Interviewer: The target is a MaoC-like domain-containing protein from Actinomycetes: MTDYGSTATVFSQDDLDAFGIVSGGTGLIHTEPEYARTTSFGATLVQGIYLLAVVERQLCELVPNWADGGTISVKFVSPVKTGDEFRVHFASDPDEQNRVQIEAHAGDRVALAGTAQLPA

The starting binder is a nanobody: EVQLVESGGGVVQPGGSLRLSCAASGSIFSLSNMAWYRQAPGKQRELVALITNGGKANSADSVKGRFTISRVNAKDTVYLQMNSLRPEDTALYYCYMFNETIFSASAYWGQGTLVTVSS

Computed backbone of the complex, before any changes:
């Protein structure tokens, strides 16, 4: 059970293309819908670091100044496609005051899980 | 563990130049992508420039042509050369290091270095 849920994010192909240009994540699975439709996914996939950026922005809303020396580490559990509703949940760690648990979903599926270590 | 230490901030007149540096600890710099972000008072933190672990550099449209990101892997250091500075460039500038595989990602923030552009 999460302590805090966030607003869903939906990624468009334009978003993926723009992120790819800046970040270098321009693989066909992210930027070419025709190619992506031939894969078992059936759609383009959101870059992992883009998902992380969304998580970081939302964490900043919950914990001011977390990104003044903080760290974050996540594992990608399943892909997130363009059009999926991506929703992030945060929970405090009862045993570690400066640690936040992270779990994000694409619809009903867990897409990403991890932790953030807040600055002291 | 990984720490990022920025330096080079200060006060400069409009039209002036500054070079920011960010030194990384932890021996993973050459495998990591690096970026500079900035945050002006009352605004959200925004990407300024990014350089991949392979050396491909890109700057945000708002600073393109004026700011250049570079890296020297032998020194575990990323730089931001800022030219033709304007008052709207006044902000706290943060170093950001990230690495990603198909299975995972990690990211690290520095504490920030202040740049003030004023006469």
């Amino acid at each position: 059970m999460t302590d805090y849920g966030s607003t869903a994010t939906v990624f468009s192909q334009d978003d993926l293309d723009a992120f790819g240009i800046v970040s270098g994540g321009t693989g066909l699975i992210h930027t070419e819908p025709e190619y992506a439709r031939t894969t078992s996914f059936g759609a383009t996939l959101v870059q992992g670091i883009y998902l992380l950026a969304v998580v970081e922005r939302q964490l900043c809303e919950l914990v001011p100044n977390w990104a003044d020396g903080g760290t974050i580490s996540v594992k990608f559990v399943s892909p997130v496609k363009t059009g999926d509703e991506f929703r992030v949940h945060f929970a405090s760690d009862p045993d570690e005051q400066n640690r936040v648990q992270i779990e994000a979903h694409a619809g009903d599926r867990v897409a990403l899980a991890g932790t953030a270590q807040l600055p002291a | 563990e990984v720490q990022l230490v920025e330096s080079g901030g200060g006060v400069v007149q409009p039209g002036g130049s500054l070079r920011l540096s960010c030194a990384a600890s932890g021996s993973i710099f050459s495998l990591s992508n690096m970026a500079w972000y900035r945050q002006a008072p009352g605004k959200q933190r925004e990407l300024v420039a990014l350089i991949t672990n392979g050396g491909k550099a890109n700057s945000a449209d708002s600073v393109k042509g004026r700011f250049t990101i570079s890296r020297v892997n032998a020194k575990d250091t990323v730089y931001l050369q800022m030219n033709s500075l304007r008052p709207e460039d006044t902000a706290l500038y943060y170093c950001y290091m990230f690495n990603e595989t198909i299975f995972s990602a990690s990211a690290y923030w520095g504490q920030g270095t202040l740049v003030t552009v004023s006469s």

How does it sit?

Designer: Numbering each chain sequentially, its CDR3 runs alongside a target strand, with binder Phe103, Ala105 and Ala107 making backbone hydrogen bonds to target Phe76, Val74 and Ile72. Binder Tyr96 and Trp109 hydrogen-bond to target Glu56 on a helix, while framework Arg45 forms a salt bridge with target Asp68. Every structure and outcome here is computed, with nothing measured in a lab.

Interviewer: What does p.Ser104Leu do in the binder's CDR3?

Designer: It is predicted to destabilize the complex severely. Serine rests against target Lys75, whereas the mutant has no reliable pose. A bulky, greasy group may suit that charged neighbour poorly.

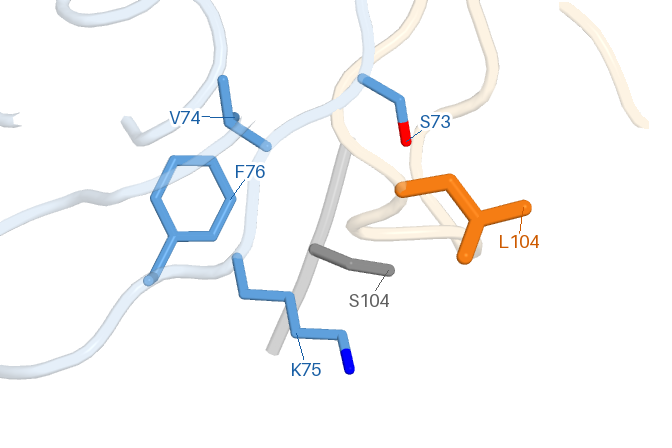
The p.Ser104Leu swap overlaid on the earlier pose near target Lys75, with the old side chain gray, the new one orange and target residues blue. In every panel, a dashed line is a polar contact in that particular model; a bond that most other predictions lack is treated as absent in the text.

Interviewer: And p.Ser104Asp?

Designer: This too is predicted to impair binding greatly. Aspartate could in principle pair with target Lys75, yet no dependable arrangement emerges. Both results suggest a preference for something small and neutral.

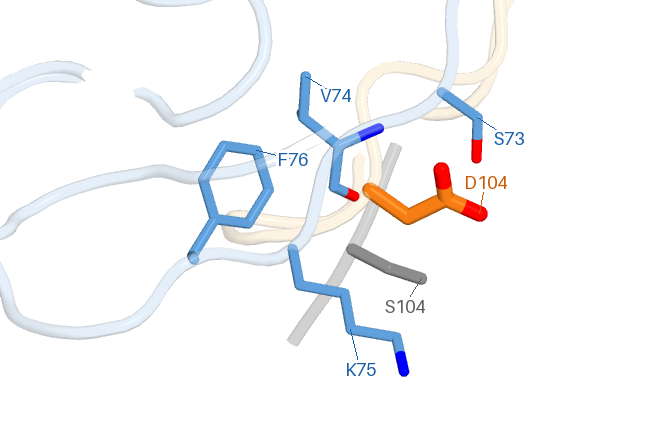
The p.Ser104Asp swap overlaid on the earlier pose, beside target Ser73 through Phe76.

Interviewer: What about p.Lys56Arg + p.Ala107Ile?

Designer: The pair is predicted to improve binding and becomes the reference, the design to beat. Binder position 56, in CDR2, has no steady contact before or after. Binder Ile107 keeps alanine's backbone bond and adds packing against target Leu52 and Glu56, though binder Tyr96 and Glu100 lose some packing. Filling space at 107 plausibly helps, but this mutant cannot separate the swaps.

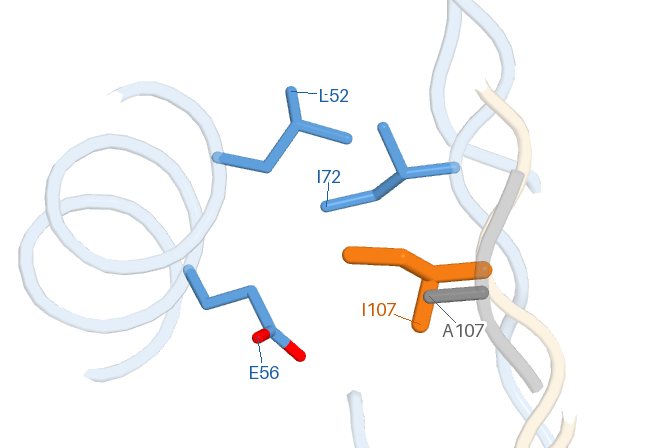
The p.Ala107Ile swap with target Leu52, Glu56 and Ile72.

Interviewer: How does p.Ala105Asp fare?

Designer: It is predicted to destabilize the complex sharply. Alanine lies against target Phe76, and with aspartate the binder cannot be placed confidently. Burying a charge beside that ring is probably costly.

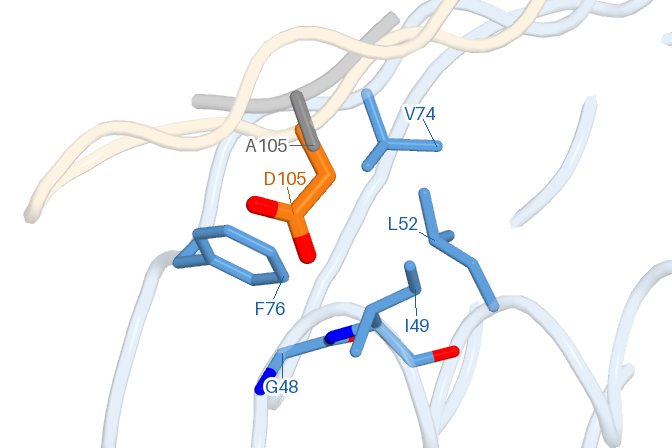
The p.Ala105Asp swap overlaid on the earlier pose, near target Ile49, Leu52 and Phe76.

Interviewer: And p.Phe103Gly?

Designer: Glycine is predicted to impair binding. The backbone bond to target Phe76 survives, but binder Glu100 loses its hydrogen bond and packing with target Gly48. Added flexibility may loosen the loop.

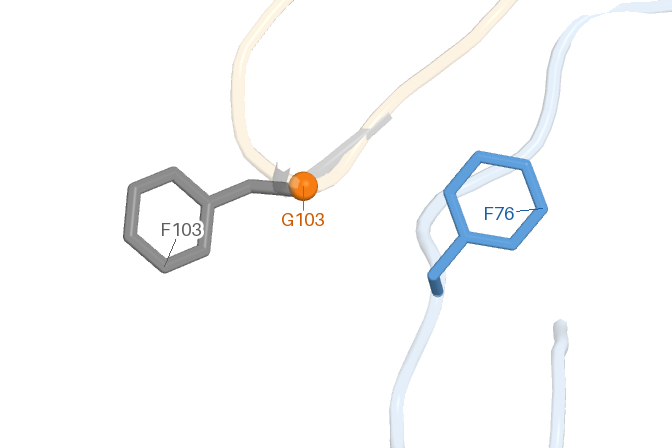
The p.Phe103Gly swap beside target Phe76.

Interviewer: What happens with p.Ala105Ile?

Designer: This mutant is predicted to stabilize the complex and is the new reference. Isoleucine retains alanine's contacts with target Val74 and Phe76 and also reaches Ile49 and Leu52. It appears to fill a hydrophobic pocket between the target's strand and helix.

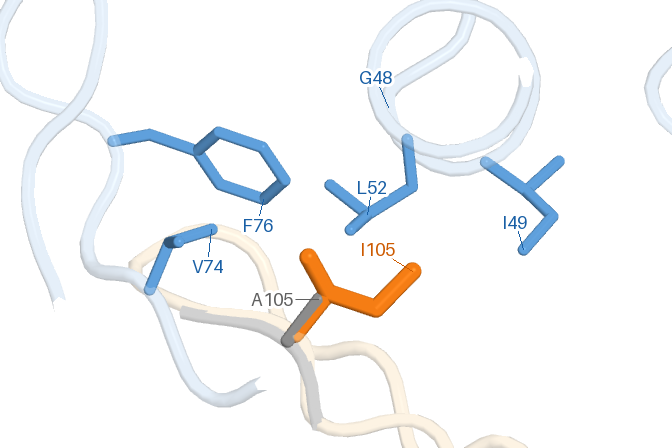
The p.Ala105Ile swap among target Ile49, Leu52, Val74 and Phe76.

Interviewer: How about p.Phe103Leu?

Designer: Predicted binding is about unchanged, so phenylalanine stays. Leucine keeps the backbone bond to target Phe76, and binder Gln111 loses a hydrogen bond to target Asp68 at no evident cost. The aromatic ring seems dispensable.

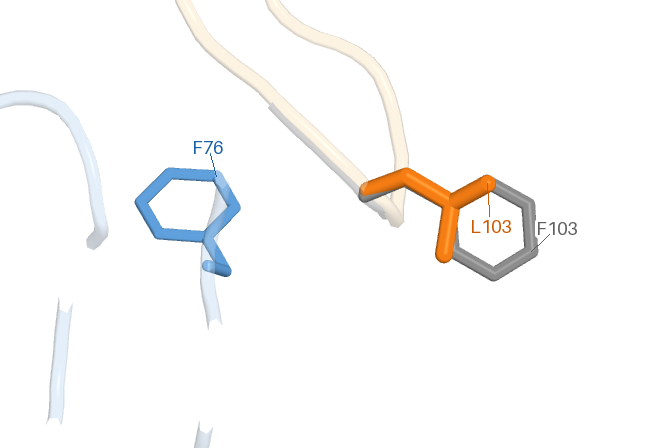
The p.Phe103Leu swap beside target Phe76.

Interviewer: What of p.Glu100Asn + p.Ile105Phe?

Designer: Together they are predicted to impair binding severely. In the reference, binder Glu100 hydrogen-bonds to the backbone of target Gly48 and binder Ile105 occupies the pocket. The mutant has no trustworthy pose, and either swap could be responsible.

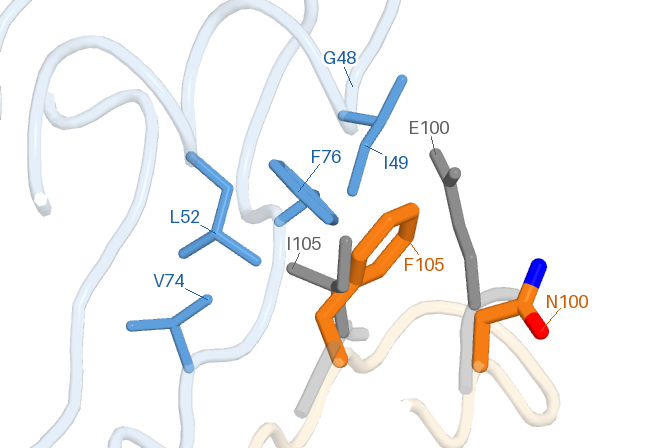
The p.Glu100Asn + p.Ile105Phe swaps with target Gly48, Ile49, Leu52 and Phe76.

Interviewer: And p.Ile105Phe alone?

Designer: By itself it is predicted to destabilize the complex greatly. Isoleucine's packing on target Ile49, Leu52 and Phe76 gives way to an uncertain placement, perhaps because the rigid ring is too large. This swap suffices to explain the pair's result, leaving the effect of binder Asn100 unknown.

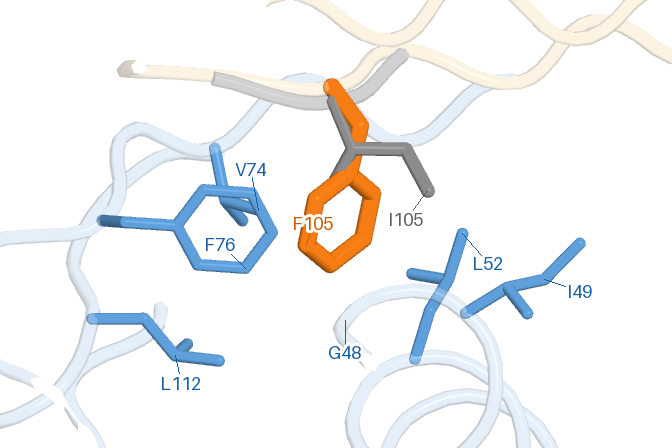
The p.Ile105Phe swap among target Ile49, Leu52, Phe76 and Leu112.

Interviewer: What does p.Ile105Val do?

Designer: Valine is predicted to impair binding heavily. One carbon shorter, it keeps the contacts with target Leu52, Val74 and Phe76 but misses Ile49. That gap may matter, although alanine also lacks this contact, so it hardly explains so large a drop.

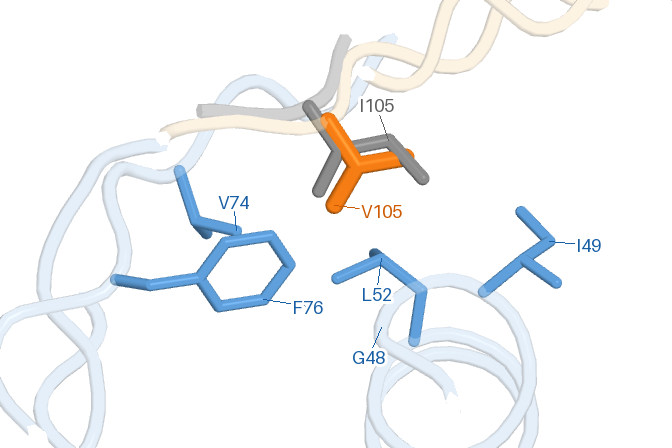
The p.Ile105Val swap with target Ile49, Leu52 and Phe76.

Interviewer: And p.Tyr96Asn, early in CDR3?

Designer: That is predicted to destabilize the complex badly. Tyrosine leans on target Ile49 while hydrogen-bonding to target Glu56, and the mutant finds no convincing pose. Asparagine can form hydrogen bonds but is probably too short for both jobs.

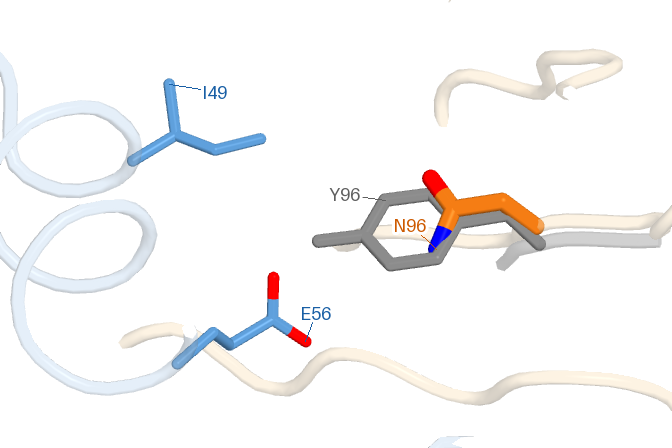
The p.Tyr96Asn swap with target Ile49 and Glu56.

Interviewer: How does p.Phe98Trp fare in the same loop?

Designer: It is predicted to improve binding and is carried into the reference. Both rings sit against target Ile49. The broader indole may cover it better, but no new contact accounts for the gain.

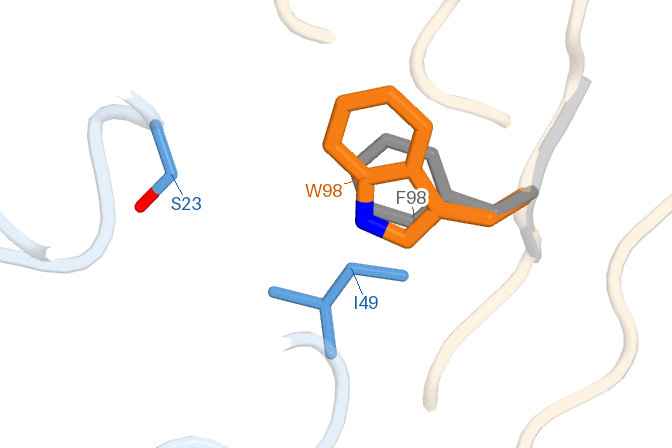
The p.Phe98Trp swap with target Ser23 and Ile49.

Interviewer: What about p.Ile105Ala + p.Ile107Ala?

Designer: Restoring both alanines is predicted to destabilize the complex greatly. The backbone bonds persist, but position 105 lets go of target Ile49 and Leu52, and 107 loses the packing it has by now on target Glu56, Trp66 and Ile72. Target Ile49 also loses binder Tyr96, while regaining binder Glu100. Strand pairing apparently cannot replace side-chain packing.

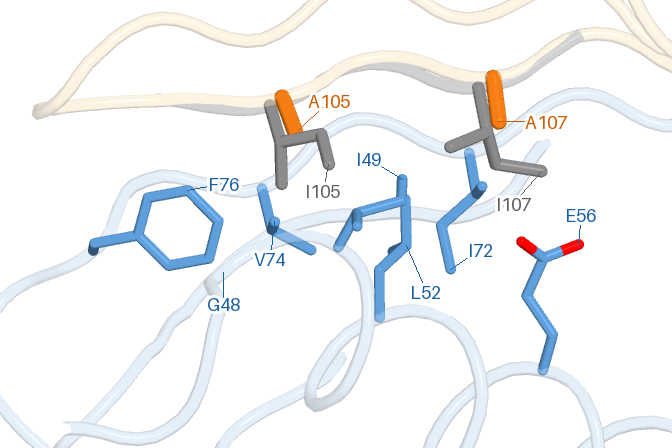
The p.Ile105Ala + p.Ile107Ala swaps with target Ile49, Leu52, Glu56 and Ile72.

Interviewer: And p.Arg56Lys?

Designer: It is predicted to leave binding much the same, so the reference keeps arginine. Arginine only grazes target Gly24 and Thr26, and lysine makes no lasting contact. This points to p.Ala107Ile as the useful half of the earlier pair.

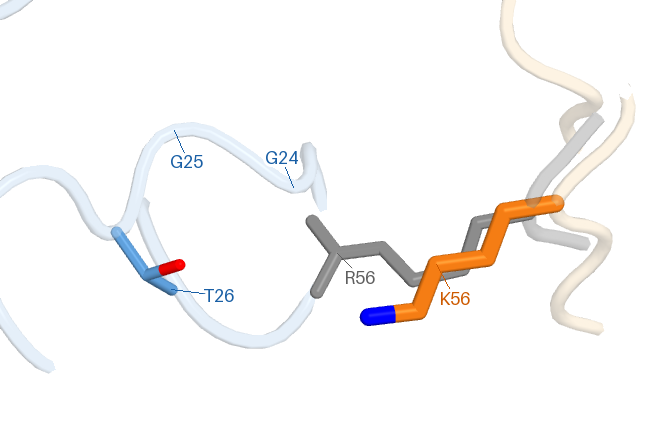
The p.Arg56Lys swap near target Gly24, Gly25 and Thr26.

Interviewer: What happens with p.Ile107Tyr?

Designer: Tyrosine is predicted to impair binding drastically. Isoleucine nestles among target Glu56, Trp66 and Ile72, while the mutant cannot be positioned reliably. The long ring probably overfills that space.

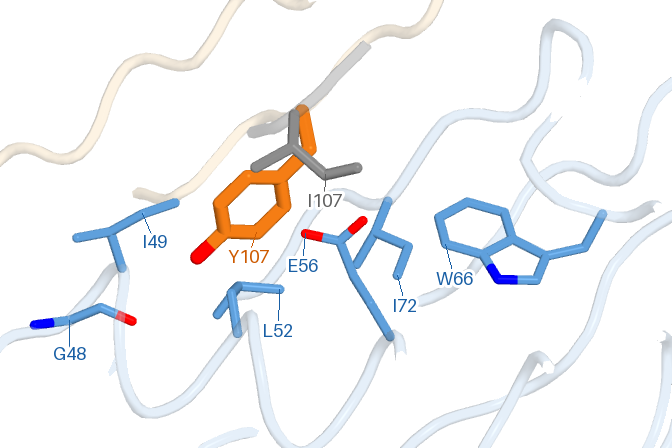
The p.Ile107Tyr swap overlaid on the earlier pose, near target Glu56, Trp66 and Ile72.

Interviewer: How about p.Phe103Leu + p.Ile105Val?

Designer: The combination is predicted to destabilize the complex strongly. Both backbone bonds remain, but target Ile49 loses contact with binder positions 105 and 96. The earlier single swaps make valine the likelier cause.

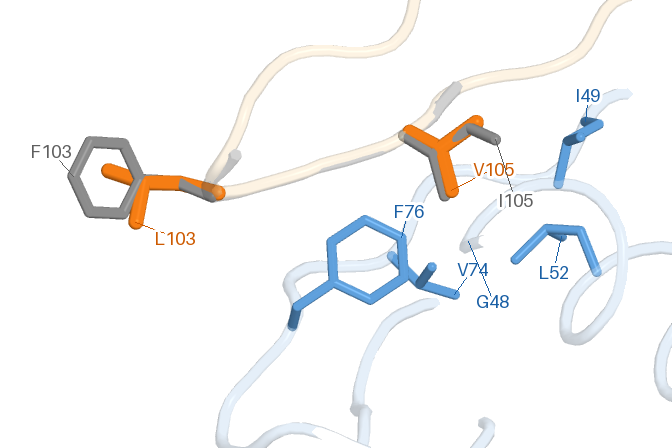
The p.Phe103Leu + p.Ile105Val swaps with target Ile49, Leu52, Val74 and Phe76.

Interviewer: And p.Phe103Leu alone on this reference?

Designer: Again the predicted effect is neutral, and the reference stands. The backbone bond to target Phe76 holds, although binder Leu50 no longer touches target Ser23.

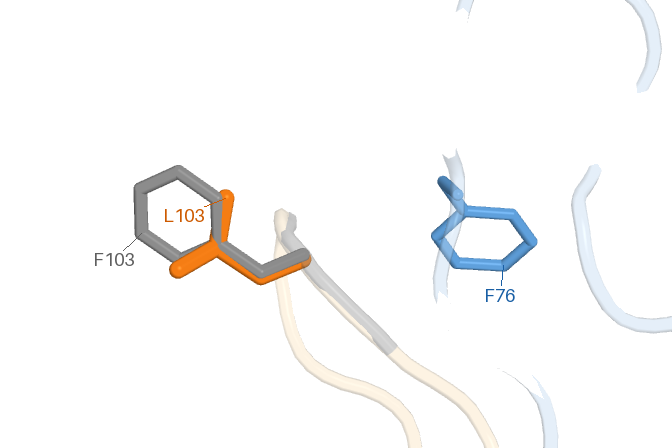
The p.Phe103Leu swap next to target Phe76.

Interviewer: And p.Ile105Val alone?

Designer: It is predicted to impair binding greatly, enough to account for the double mutant. Binder Val105 and Tyr96 both miss target Ile49, and binder Leu50 leaves target Ser23. That last loss also accompanies the neutral leucine swap, so poorer cover of target Ile49 is the more plausible reason.

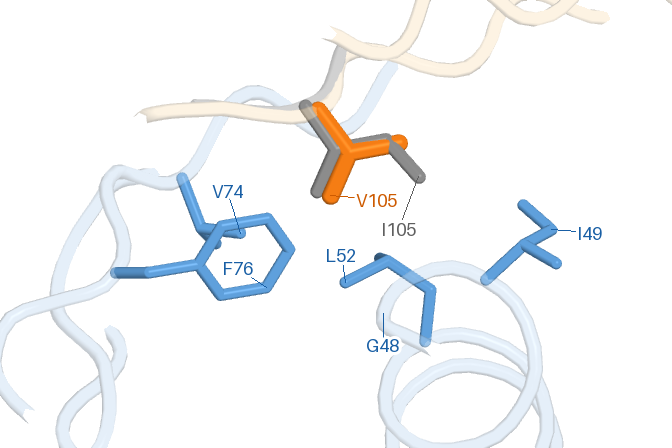
The p.Ile105Val swap among target Ile49, Leu52, Val74 and Phe76.

Interviewer: Which design comes out best?

Designer: The one carrying p.Lys56Arg + p.Phe98Trp + p.Ala105Ile + p.Ala107Ile. It has a confidently modelled interface and is predicted to bind far better than the start.

Its sequence is: EVQLVESGGGVVQPGGSLRLSCAASGSIFSLSNMAWYRQAPGKQRELVALITNGGRANSADSVKGRFTISRVNAKDTVYLQMNSLRPEDTALYYCYMWNETIFSISIYWGQGTLVTVSS

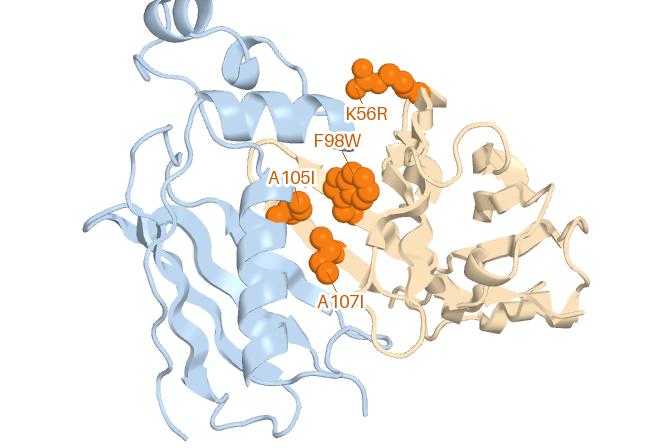
The whole final complex, with the target pale blue, the binder pale orange and side chains that differ from the start as orange spheres.

Interviewer: So what does this target want from a binder?

Designer: The predictions favor a CDR3 that pairs with the target strand through the backbone at 103, 105 and 107, with isoleucines at 105 and 107 packed between strand and helix. They favor aromatic cover for target Ile49, from binder Trp98 and Tyr96, the latter also bonding to target Glu56. Small, neutral serine is preferred at binder 104, while 103 accepts phenylalanine or leucine, and 56 lysine or arginine. Framework Arg45, Tyr94, Trp109 and Gly110 hold the target loop from Trp66 to Gly70, though no swap tests them.

On the binder, the predictions argue against aspartate, valine or phenylalanine at 105, tyrosine at 107, alanines at both, leucine or aspartate at 104, glycine at 103 and asparagine at 96.